Designing a minibinder against an AsnC/Lrp family protein

The target was the transcription regulator AsnC/Lrp ligand binding domain-containing protein.

Target sequence: MITAFVLIKTDASRIPETAEEISAIEGISEVYSVTGEWDLIAVARVAQHEDLADVIADKLSKVPAVVHTTTHIAFRAYSQHDLDAAFALGFEE

Starting binder sequence: SDYEIERLVNRALDAALGVPGGRLERIDELVRALERLVELARRMSEDAYRAARTALETAREARRNGASPALVDRVIANIGDLFDEVEEALQ

The two are predicted to dock like this:
């Protein structure tokens, strides 16, 4: 299981519509509207690294209001199973 | 350092994901990251070196000829193999 965090700049007038559209993409587990420099963070979960191209490059990046993306692929998860489940941030489920 | 290779692997994957999205400047970034990764991977294992070399050759072809979906998938898959080798070596 590959987990990636996609940081997204979007047209500010279309943030809710864009988030909903991205959340419907197969392979996207969650989408968050966030504070700070970026507008959305999407969590992608796929079986293999090459599946990220379908989800991110082929689908997510082609959503019309998406202006810019940067992707961070998780190298390692550090977790205690129960604590991470209780405090799920949308990166793990 | 060991953390340099992790950061470069992530940079290469991120750059590769940006290429089909119309960000052609990312292809040069990808090639440069892979060139450095080949040097570092040579010191880790034969499998890491081969994954990095194959990814680099495919990325250079994409730069010359255009980034077809098949070439991008192949680059990403080979960087994924390198990712797995790096993760294993750093445990």
């Amino acid at each position: 299981m590959i987990t990636a965090f996609v940081l997204i700049k979007t047209d500010a007038s279309r943030i809710p519509e864009t988030a909903e559209e991205i959340s419907a993409i197969e392979g996207i587990s969650e989408v968050y509207s966030v504070t700070g420099e970026w507008d959305l963070i999407a969590v992608a979960r796929v079986a293999q690294h090459e599946d990220l191209a379908d989800v991110i490059a082929d689908k997510l990046s082609k959503v019309p209001a998406v202006v810019h993306t940067t992707t961070h692929i998780a190298f390692r998860a550090y977790s205690q199973h129960d604590l991470d489940a209780a405090f799920a941030l949308g990166f793990e489920e | 350092s060991d953390y340099e290779i992790e950061r470069l692997v992530n940079r290469a994957l991120d750059a590769a994901l940006g290429v089909p999205g119309g960000r052609l400047e990312r292809i040069d970034e990808l090639v440069r990251a892979l060139e450095r990764l080949v040097e570092l991977a040579r010191r880790m294992s034969e499998d890491a070196y081969r994954a990095a070399r194959t990814a680099l050759e495919t990325a250079r072809e994409a730069r010359r000829n255009g980034a077809s979906p098949a070439l991008v998938d192949r680059v990403i898959a080979n960087i994924g193999d390198l990712f797995d080798e790096v993760e294993e070596a750093l445990q």

The structures and binding outcomes described here were all predicted by computation, and none was measured.

1. The first variant carried E87L, which replaced a glutamate in the binder's fourth helix that lay against target F75. Predicted affinity was essentially unchanged, and the starting sequence remained the working design. The leucine rested on the same aromatic ring, which suggests that this contact needed some hydrocarbon surface but not the negative charge.

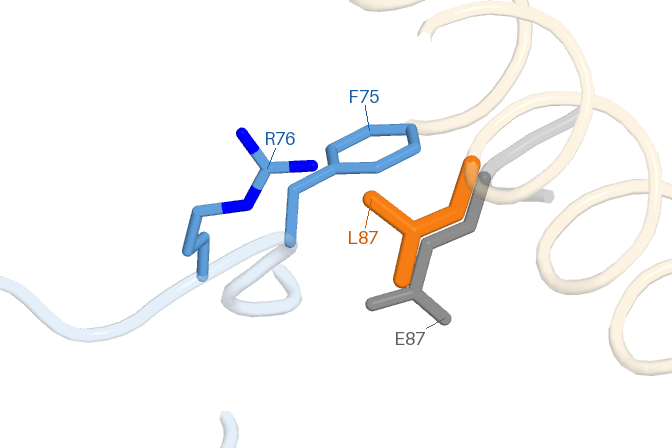
Binder mutation E87L with target F75 and R76, showing the old side chain in gray, the new one in orange and target residues in blue. Dashes in these pictures mark polar contacts in a single prediction; the text follows the consensus of the predictions, so the two can differ.

2. D14, in the binder's first helix, sat against target T71 and hydrogen-bonded to its backbone. The mutation D14L was predicted to impair binding and was not kept. The calculation could not place this binder reliably, so its contacts are unknown. Leucine is close to aspartate in shape, but its side chain cannot accept a hydrogen bond, a plausible cause of the loss.

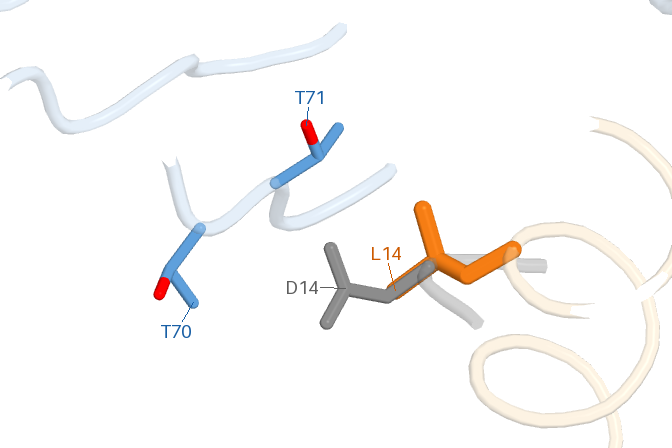
Binder mutation D14L with target T70 and T71.

3. N10W put a large indole one helical turn earlier, where the binder's asparagine had hydrogen-bonded to the backbone of target I73. The calculation disfavored this variant, and N10 stayed. No dependable model of the complex emerged. A small amide suits the exposed backbone of a strand, and tryptophan probably could not reproduce its bonding geometry.

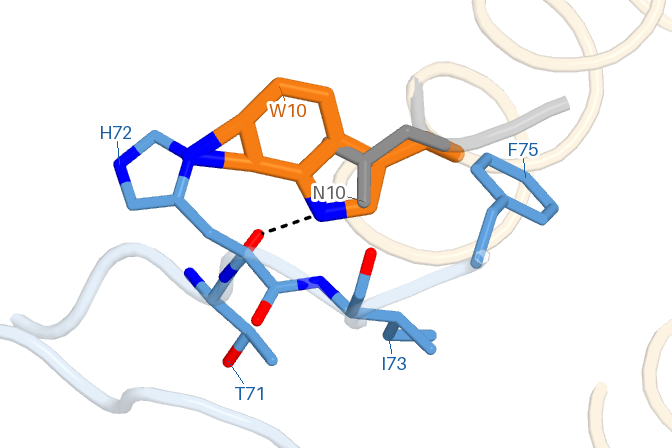
Binder mutation N10W with target T71, H72, I73 and F75.

4. The binder's last residue, Q91, lay in a loop and only grazed target R76. With Q91D, predicted affinity stayed about level, so the working design was left alone. The aspartate did form a salt bridge with R76. An ion pair at a mobile chain end may gain little, since both charges are already well accommodated by water.

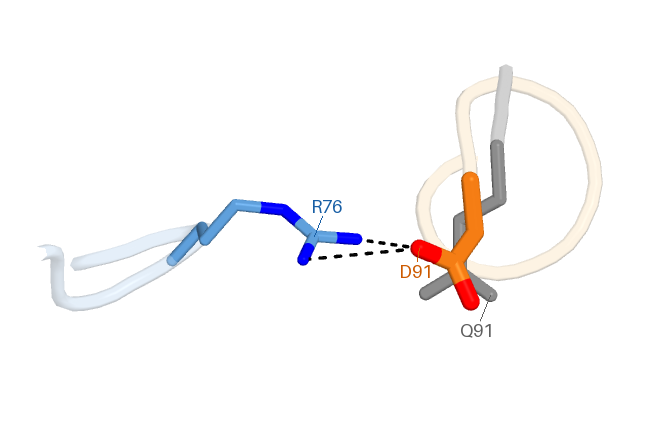
Binder mutation Q91D with target R76.

5. A77M/V86A changed two residues of the binder's fourth helix, A77 against target E50 and V86 against target F75. The pair was neither favored nor disfavored by the calculation and was not carried forward. The methionine made only marginal contact with E50, while the alanine still reached F75. Both positions may tolerate some change in size, although opposing effects could also have cancelled.

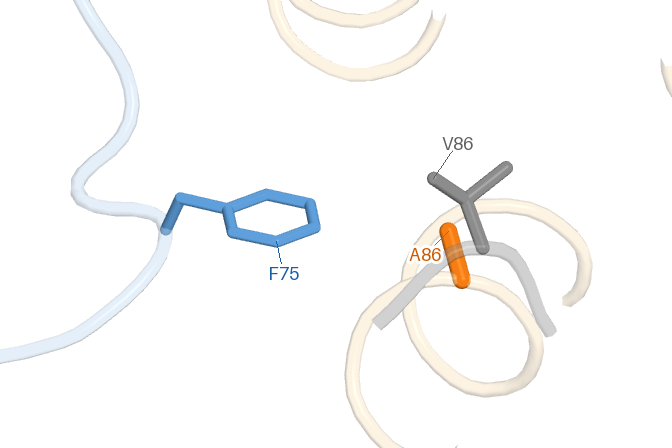
Binder mutation V86A with target F75.

6. In D14S/V86R, serine replaced the binder aspartate that bonded to the backbone of target T71, and arginine replaced the valine beside target F75. This variant was expected to be a weaker binder and was set aside. Its placement on the target was too uncertain to assign contacts. Serine may be too short to make the backbone bond, and arginine may be too long and polar for its site, but the two effects were not separated.

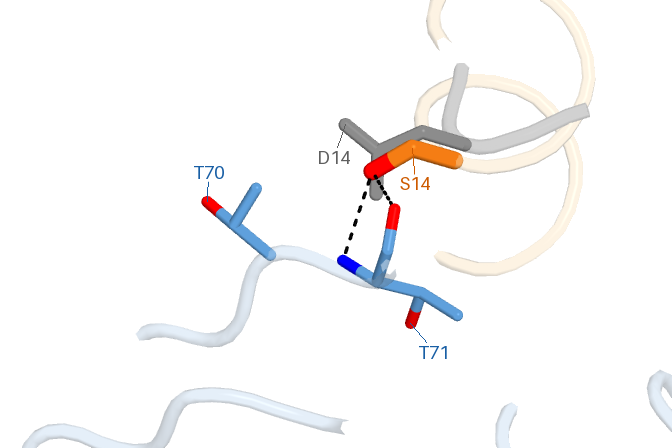
Binder mutation D14S with target T70 and T71.

7. P20Y introduced an aromatic ring in the binder's first helix, where proline had touched target A57. Predicted affinity increased, and this variant became the working design. The tyrosine covered both A53 and A57 of the target, and binder N10 gained a hydrogen bond to the backbone of target T71. Two alanines a turn apart offer a low, nonpolar patch on a helix, which likely suited the flat ring. Removing proline may also have let the binder's helix settle differently.

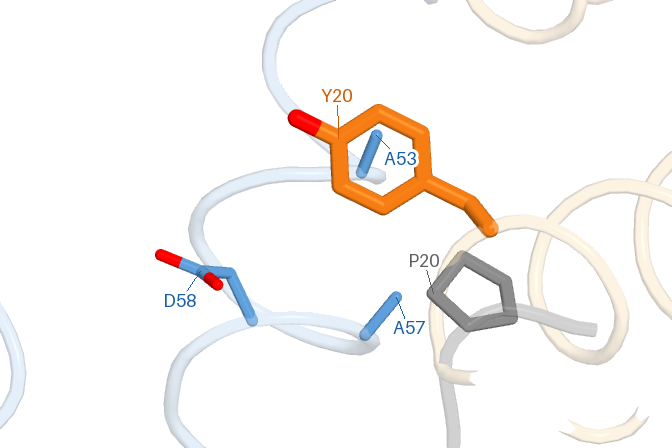
Binder mutation P20Y with target A53, A57 and D58.

8. D2R reversed the charge of a loop residue near the binder's amino terminus that had no consistent contact with the target. The calculation showed no real preference, and D2 was retained. The arginine came close to the similarly charged target R76, while binder E87 took the place of V86 against target F75. Any repulsion was apparently mild, perhaps because a flexible terminus can move away.

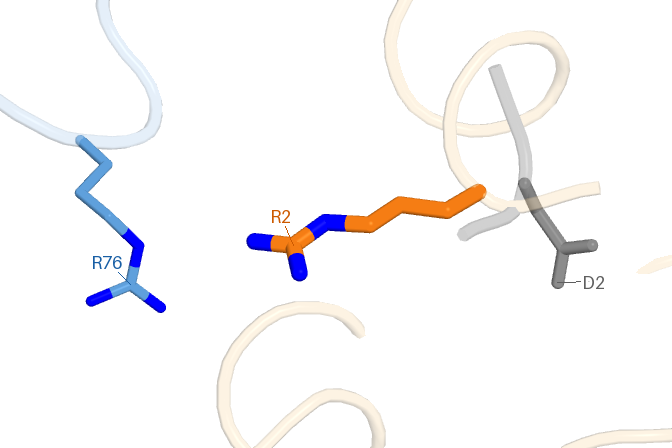
Binder mutation D2R with target R76.

9. N10R/D84S altered both contacting helices. Binder N10 had hydrogen-bonded to target H72 and to the backbone of T71 and I73, whereas binder D84 only brushed target H49. Predicted affinity decreased sharply, and neither mutation was kept. The binder had no reliably modelled position on the target. Loss of the asparagine's bonds is the likelier cause, in keeping with N10W, though D84S was not tested alone.

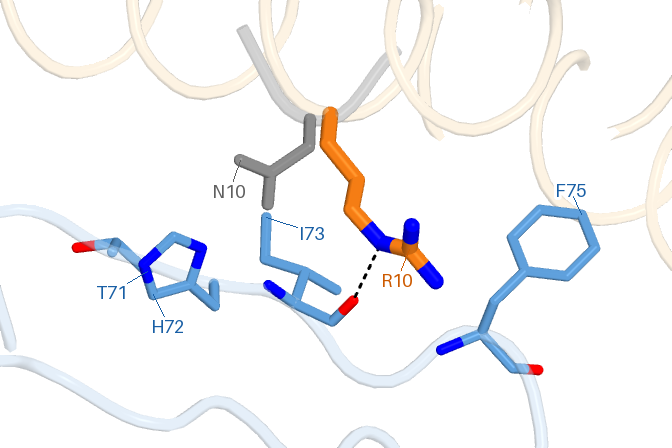
Binder mutation N10R with target T71, H72, I73 and F75.

10. F83I/L90N changed two hydrophobic residues of the binder's fourth helix. F83 had lain against target H49, I73, A74 and F75, and L90 had scarcely reached target R76. The pair was predicted to improve binding, and both mutations joined P20Y in the working design. I83 kept the phenylalanine's partners except A74, N90 made no lasting contact, and binder E87 came to rest on target F75. The smaller, branched side chain may have let the helix seat more comfortably, but the contacts give no clear explanation, and neither mutation can be credited alone.

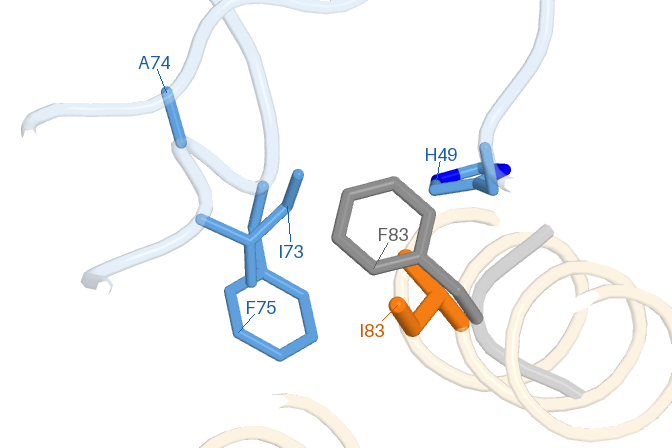
Binder mutation F83I with target H49, I73, A74 and F75.

11. Binder I76 was nestled against H49 and E50 on a target helix, and I76L exchanged it for its isomer. The variant was disfavored by the calculation, so isoleucine stayed. Leucine made only glancing contact with target H49 and A53 and no longer met E50. Since the two residues are alike in size and hydrophobicity, the position of the branch probably determined the fit.

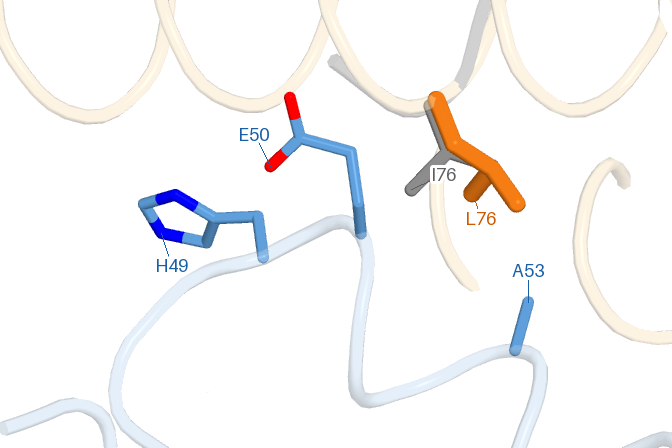
Binder mutation I76L with target H49, E50 and A53.

12. N10T/L13F modified neighboring turns of the binder's first helix, where N10 bonded to the backbone of target T71 and I73 and L13 leaned on I73. Predicted affinity decreased, and the pair was dropped. The threonine touched target H72 but made neither backbone bond, while the phenylalanine reached target H49, L52 and I73. Binder L17 also picked up target I56, and binder A77 replaced I76 against target E50. The wider nonpolar contact seemingly did not make up for the missing hydrogen bonds, although F13 could have carried a cost of its own.

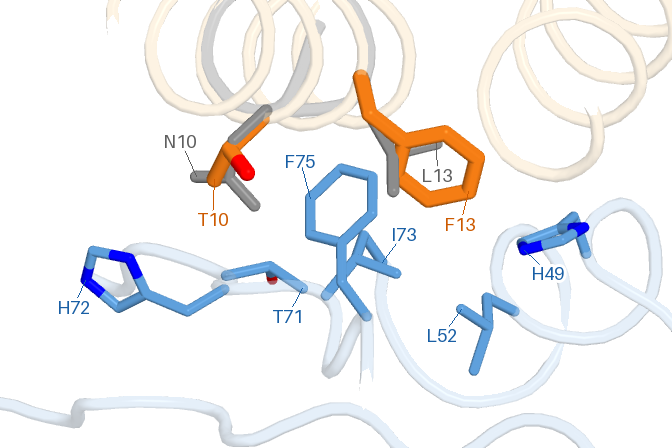
Binder mutations N10T/L13F with target H49, L52, T71, H72, I73 and F75.

13. V86F enlarged the binder valine that rested on target F75. This mutation was predicted to impair binding and was not adopted. The new ring found no stable partner on the target, and binder E87 lost its contact with F75 as well. Alanine had kept the contact from position 86 in an earlier variant, so this site seems to suit a compact side chain better than a bulky one.

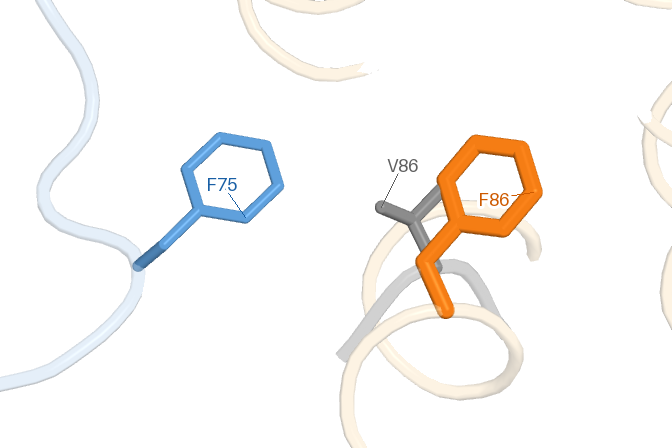
Binder mutation V86F with target F75.

14. Y20W substituted a larger ring system for the binder tyrosine lying over target A53 and A57. The result was expected to be a weaker binder, and the working design kept Y20. Tryptophan still covered both alanines and extended to target D58, so lost contacts do not account for the outcome. The patch may simply match a single ring better, with the extra bulk spilling onto its charged border.

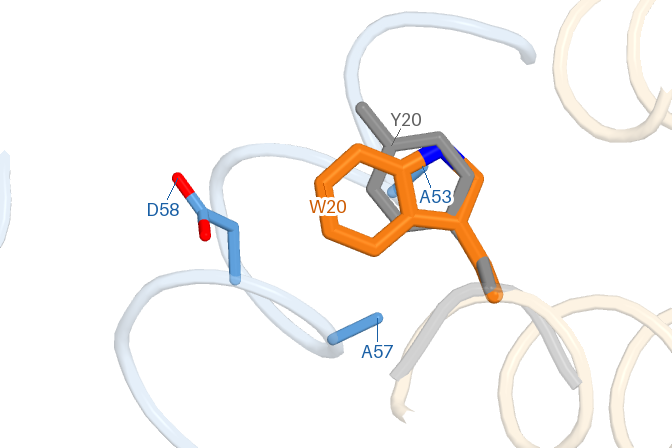
Binder mutation Y20W with target A53, A57 and D58.

15. D73K reversed a charge in the binder's fourth helix, where the aspartate made only faint contact with target E50 and A53. Predicted affinity increased greatly, and the mutation entered the working design. The lysine lay along E50 and A53 and formed a salt bridge with target D54, while binder A77 regained contact with E50. In the starting design, the aspartate had sat near the like charge of D54. The gain therefore probably came from turning repulsion into attraction on this acidic helix face, helped by packing from lysine's long hydrocarbon stem.

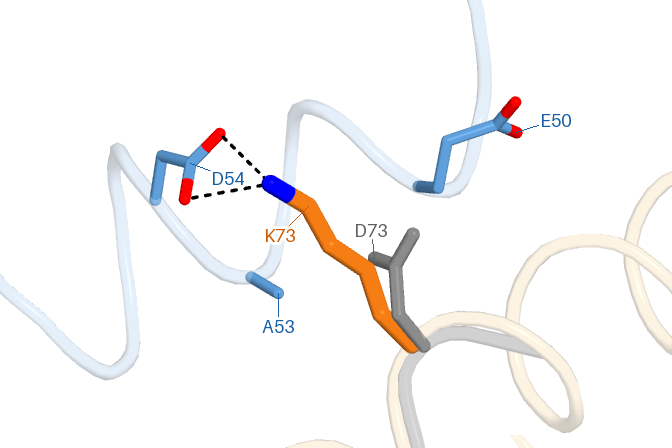
Binder mutation D73K with target E50, A53 and D54.

16. L17Y changed a binder leucine that spanned L52 and A53 on the target's helix and T71 on its strand. The calculation strongly disfavored the variant, and L17 was retained. Tyrosine kept those partners and added target I56, and binder Y20 gained a hydrogen bond to target D54. However, binder K73 drew away from target A53, and binder I83 from target I73. The larger ring may have wedged the surfaces apart or brought its hydroxyl into a mostly nonpolar site.

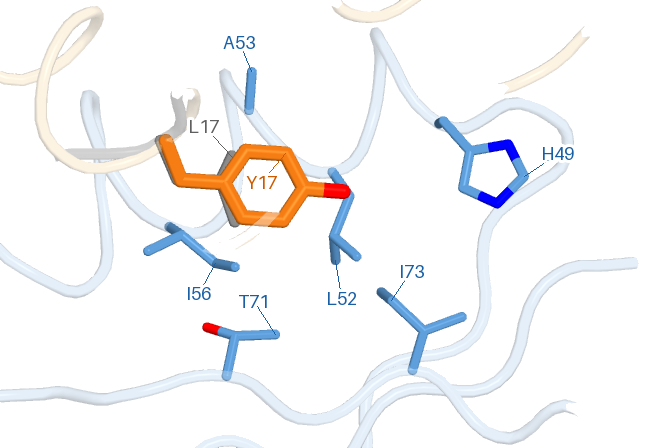
Binder mutation L17Y with target H49, L52, A53, I56, T71 and I73.

17. In the working design, binder D14 touched target T70 and hydrogen-bonded to the backbone of T71. D14Y was predicted to impair binding severely and was discarded. The tyrosine still met T70 but lacked the backbone bond. Binder N10 also lost its bond to target T71 and its contact with H72, and binder K73 no longer lay against target E50. Together with the leucine and serine variants, this suggests that the aspartate helped hold the first helix in register with the target's strand.

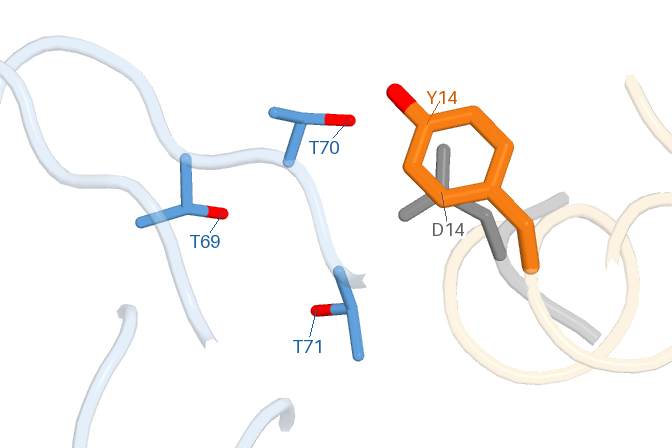
Binder mutation D14Y with target T69, T70 and T71.

18. I76F placed an aromatic ring where the binder's isoleucine met target H49 and E50. This variant was expected to be a much weaker binder, and the working design stood. Phenylalanine kept both partners and added target A53. Binder L17 shifted from target A53 to I56 and binder Y20 bonded to target D54, while packing was lost between binder N10 and target I73 and between binder A77 and target E50. These scattered changes suggest that the ring disturbed the seating of both helices. As with leucine, hydrophobicity was apparently no substitute for isoleucine's shape.

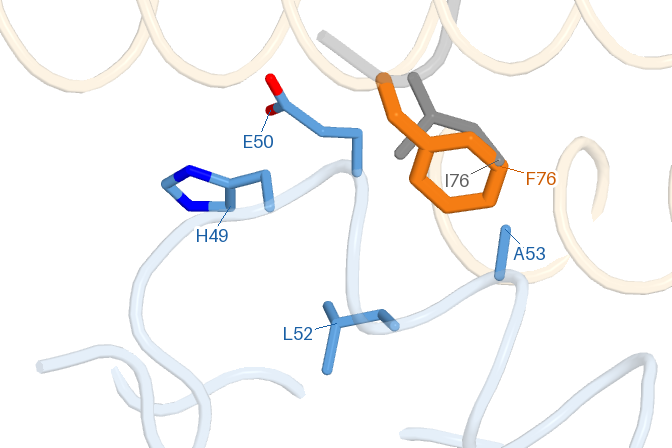
Binder mutation I76F with target H49, E50, L52 and A53.

The best design overall was variant 15, which carried P20Y/D73K/F83I/L90N relative to the start. It was expected to be a far stronger binder than the starting design, and its interface was modelled with confidence.

Final binder sequence: SDYEIERLVNRALDAALGVYGGRLERIDELVRALERLVELARRMSEDAYRAARTALETAREARRNGASPALVKRVIANIGDLIDEVEEANQ

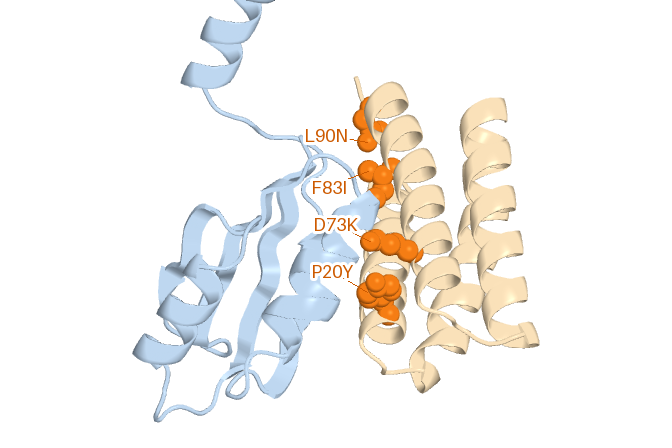
The whole final complex, with the target in pale blue, the binder in pale orange and the side chains that differ from the start as orange spheres.

For this target, the predictions favor a binder that hydrogen-bonds to the exposed strand backbone at T71 and I73 while fitting closely against the neighboring helix. Short polar side chains, binder N10 and D14, supplied those bonds, and every variant that replaced either was disfavored. Along the same binder helix, the preferred residues were leucine at 13 against target I73, leucine at 17 against target L52, A53 and T71, and tyrosine at 20 over target A53 and A57.

On the binder's fourth helix, the predictions favor a long, positive side chain at 73, facing target E50 and D54, and isoleucine at 76, against target H49 and E50. Isoleucine at 83 was favored too, though it was tested only together with L90N. Target F75 was surrounded by binder E6, V9, I83, V86 and E87, where position 86 appeared to need a compact residue and position 87 accepted either glutamate or leucine.

The calculations argue against a negative charge at binder position 73, aromatic residues at 17, 76 or 86, and tryptophan in place of Y20. Changing charges at the binder's ends, near target R76, made little predicted difference. Reaching more target residues was not enough in itself to raise predicted affinity, and the favored designs all preserved the backbone hydrogen bonds while matching the target's shape and, in the best case, its charge.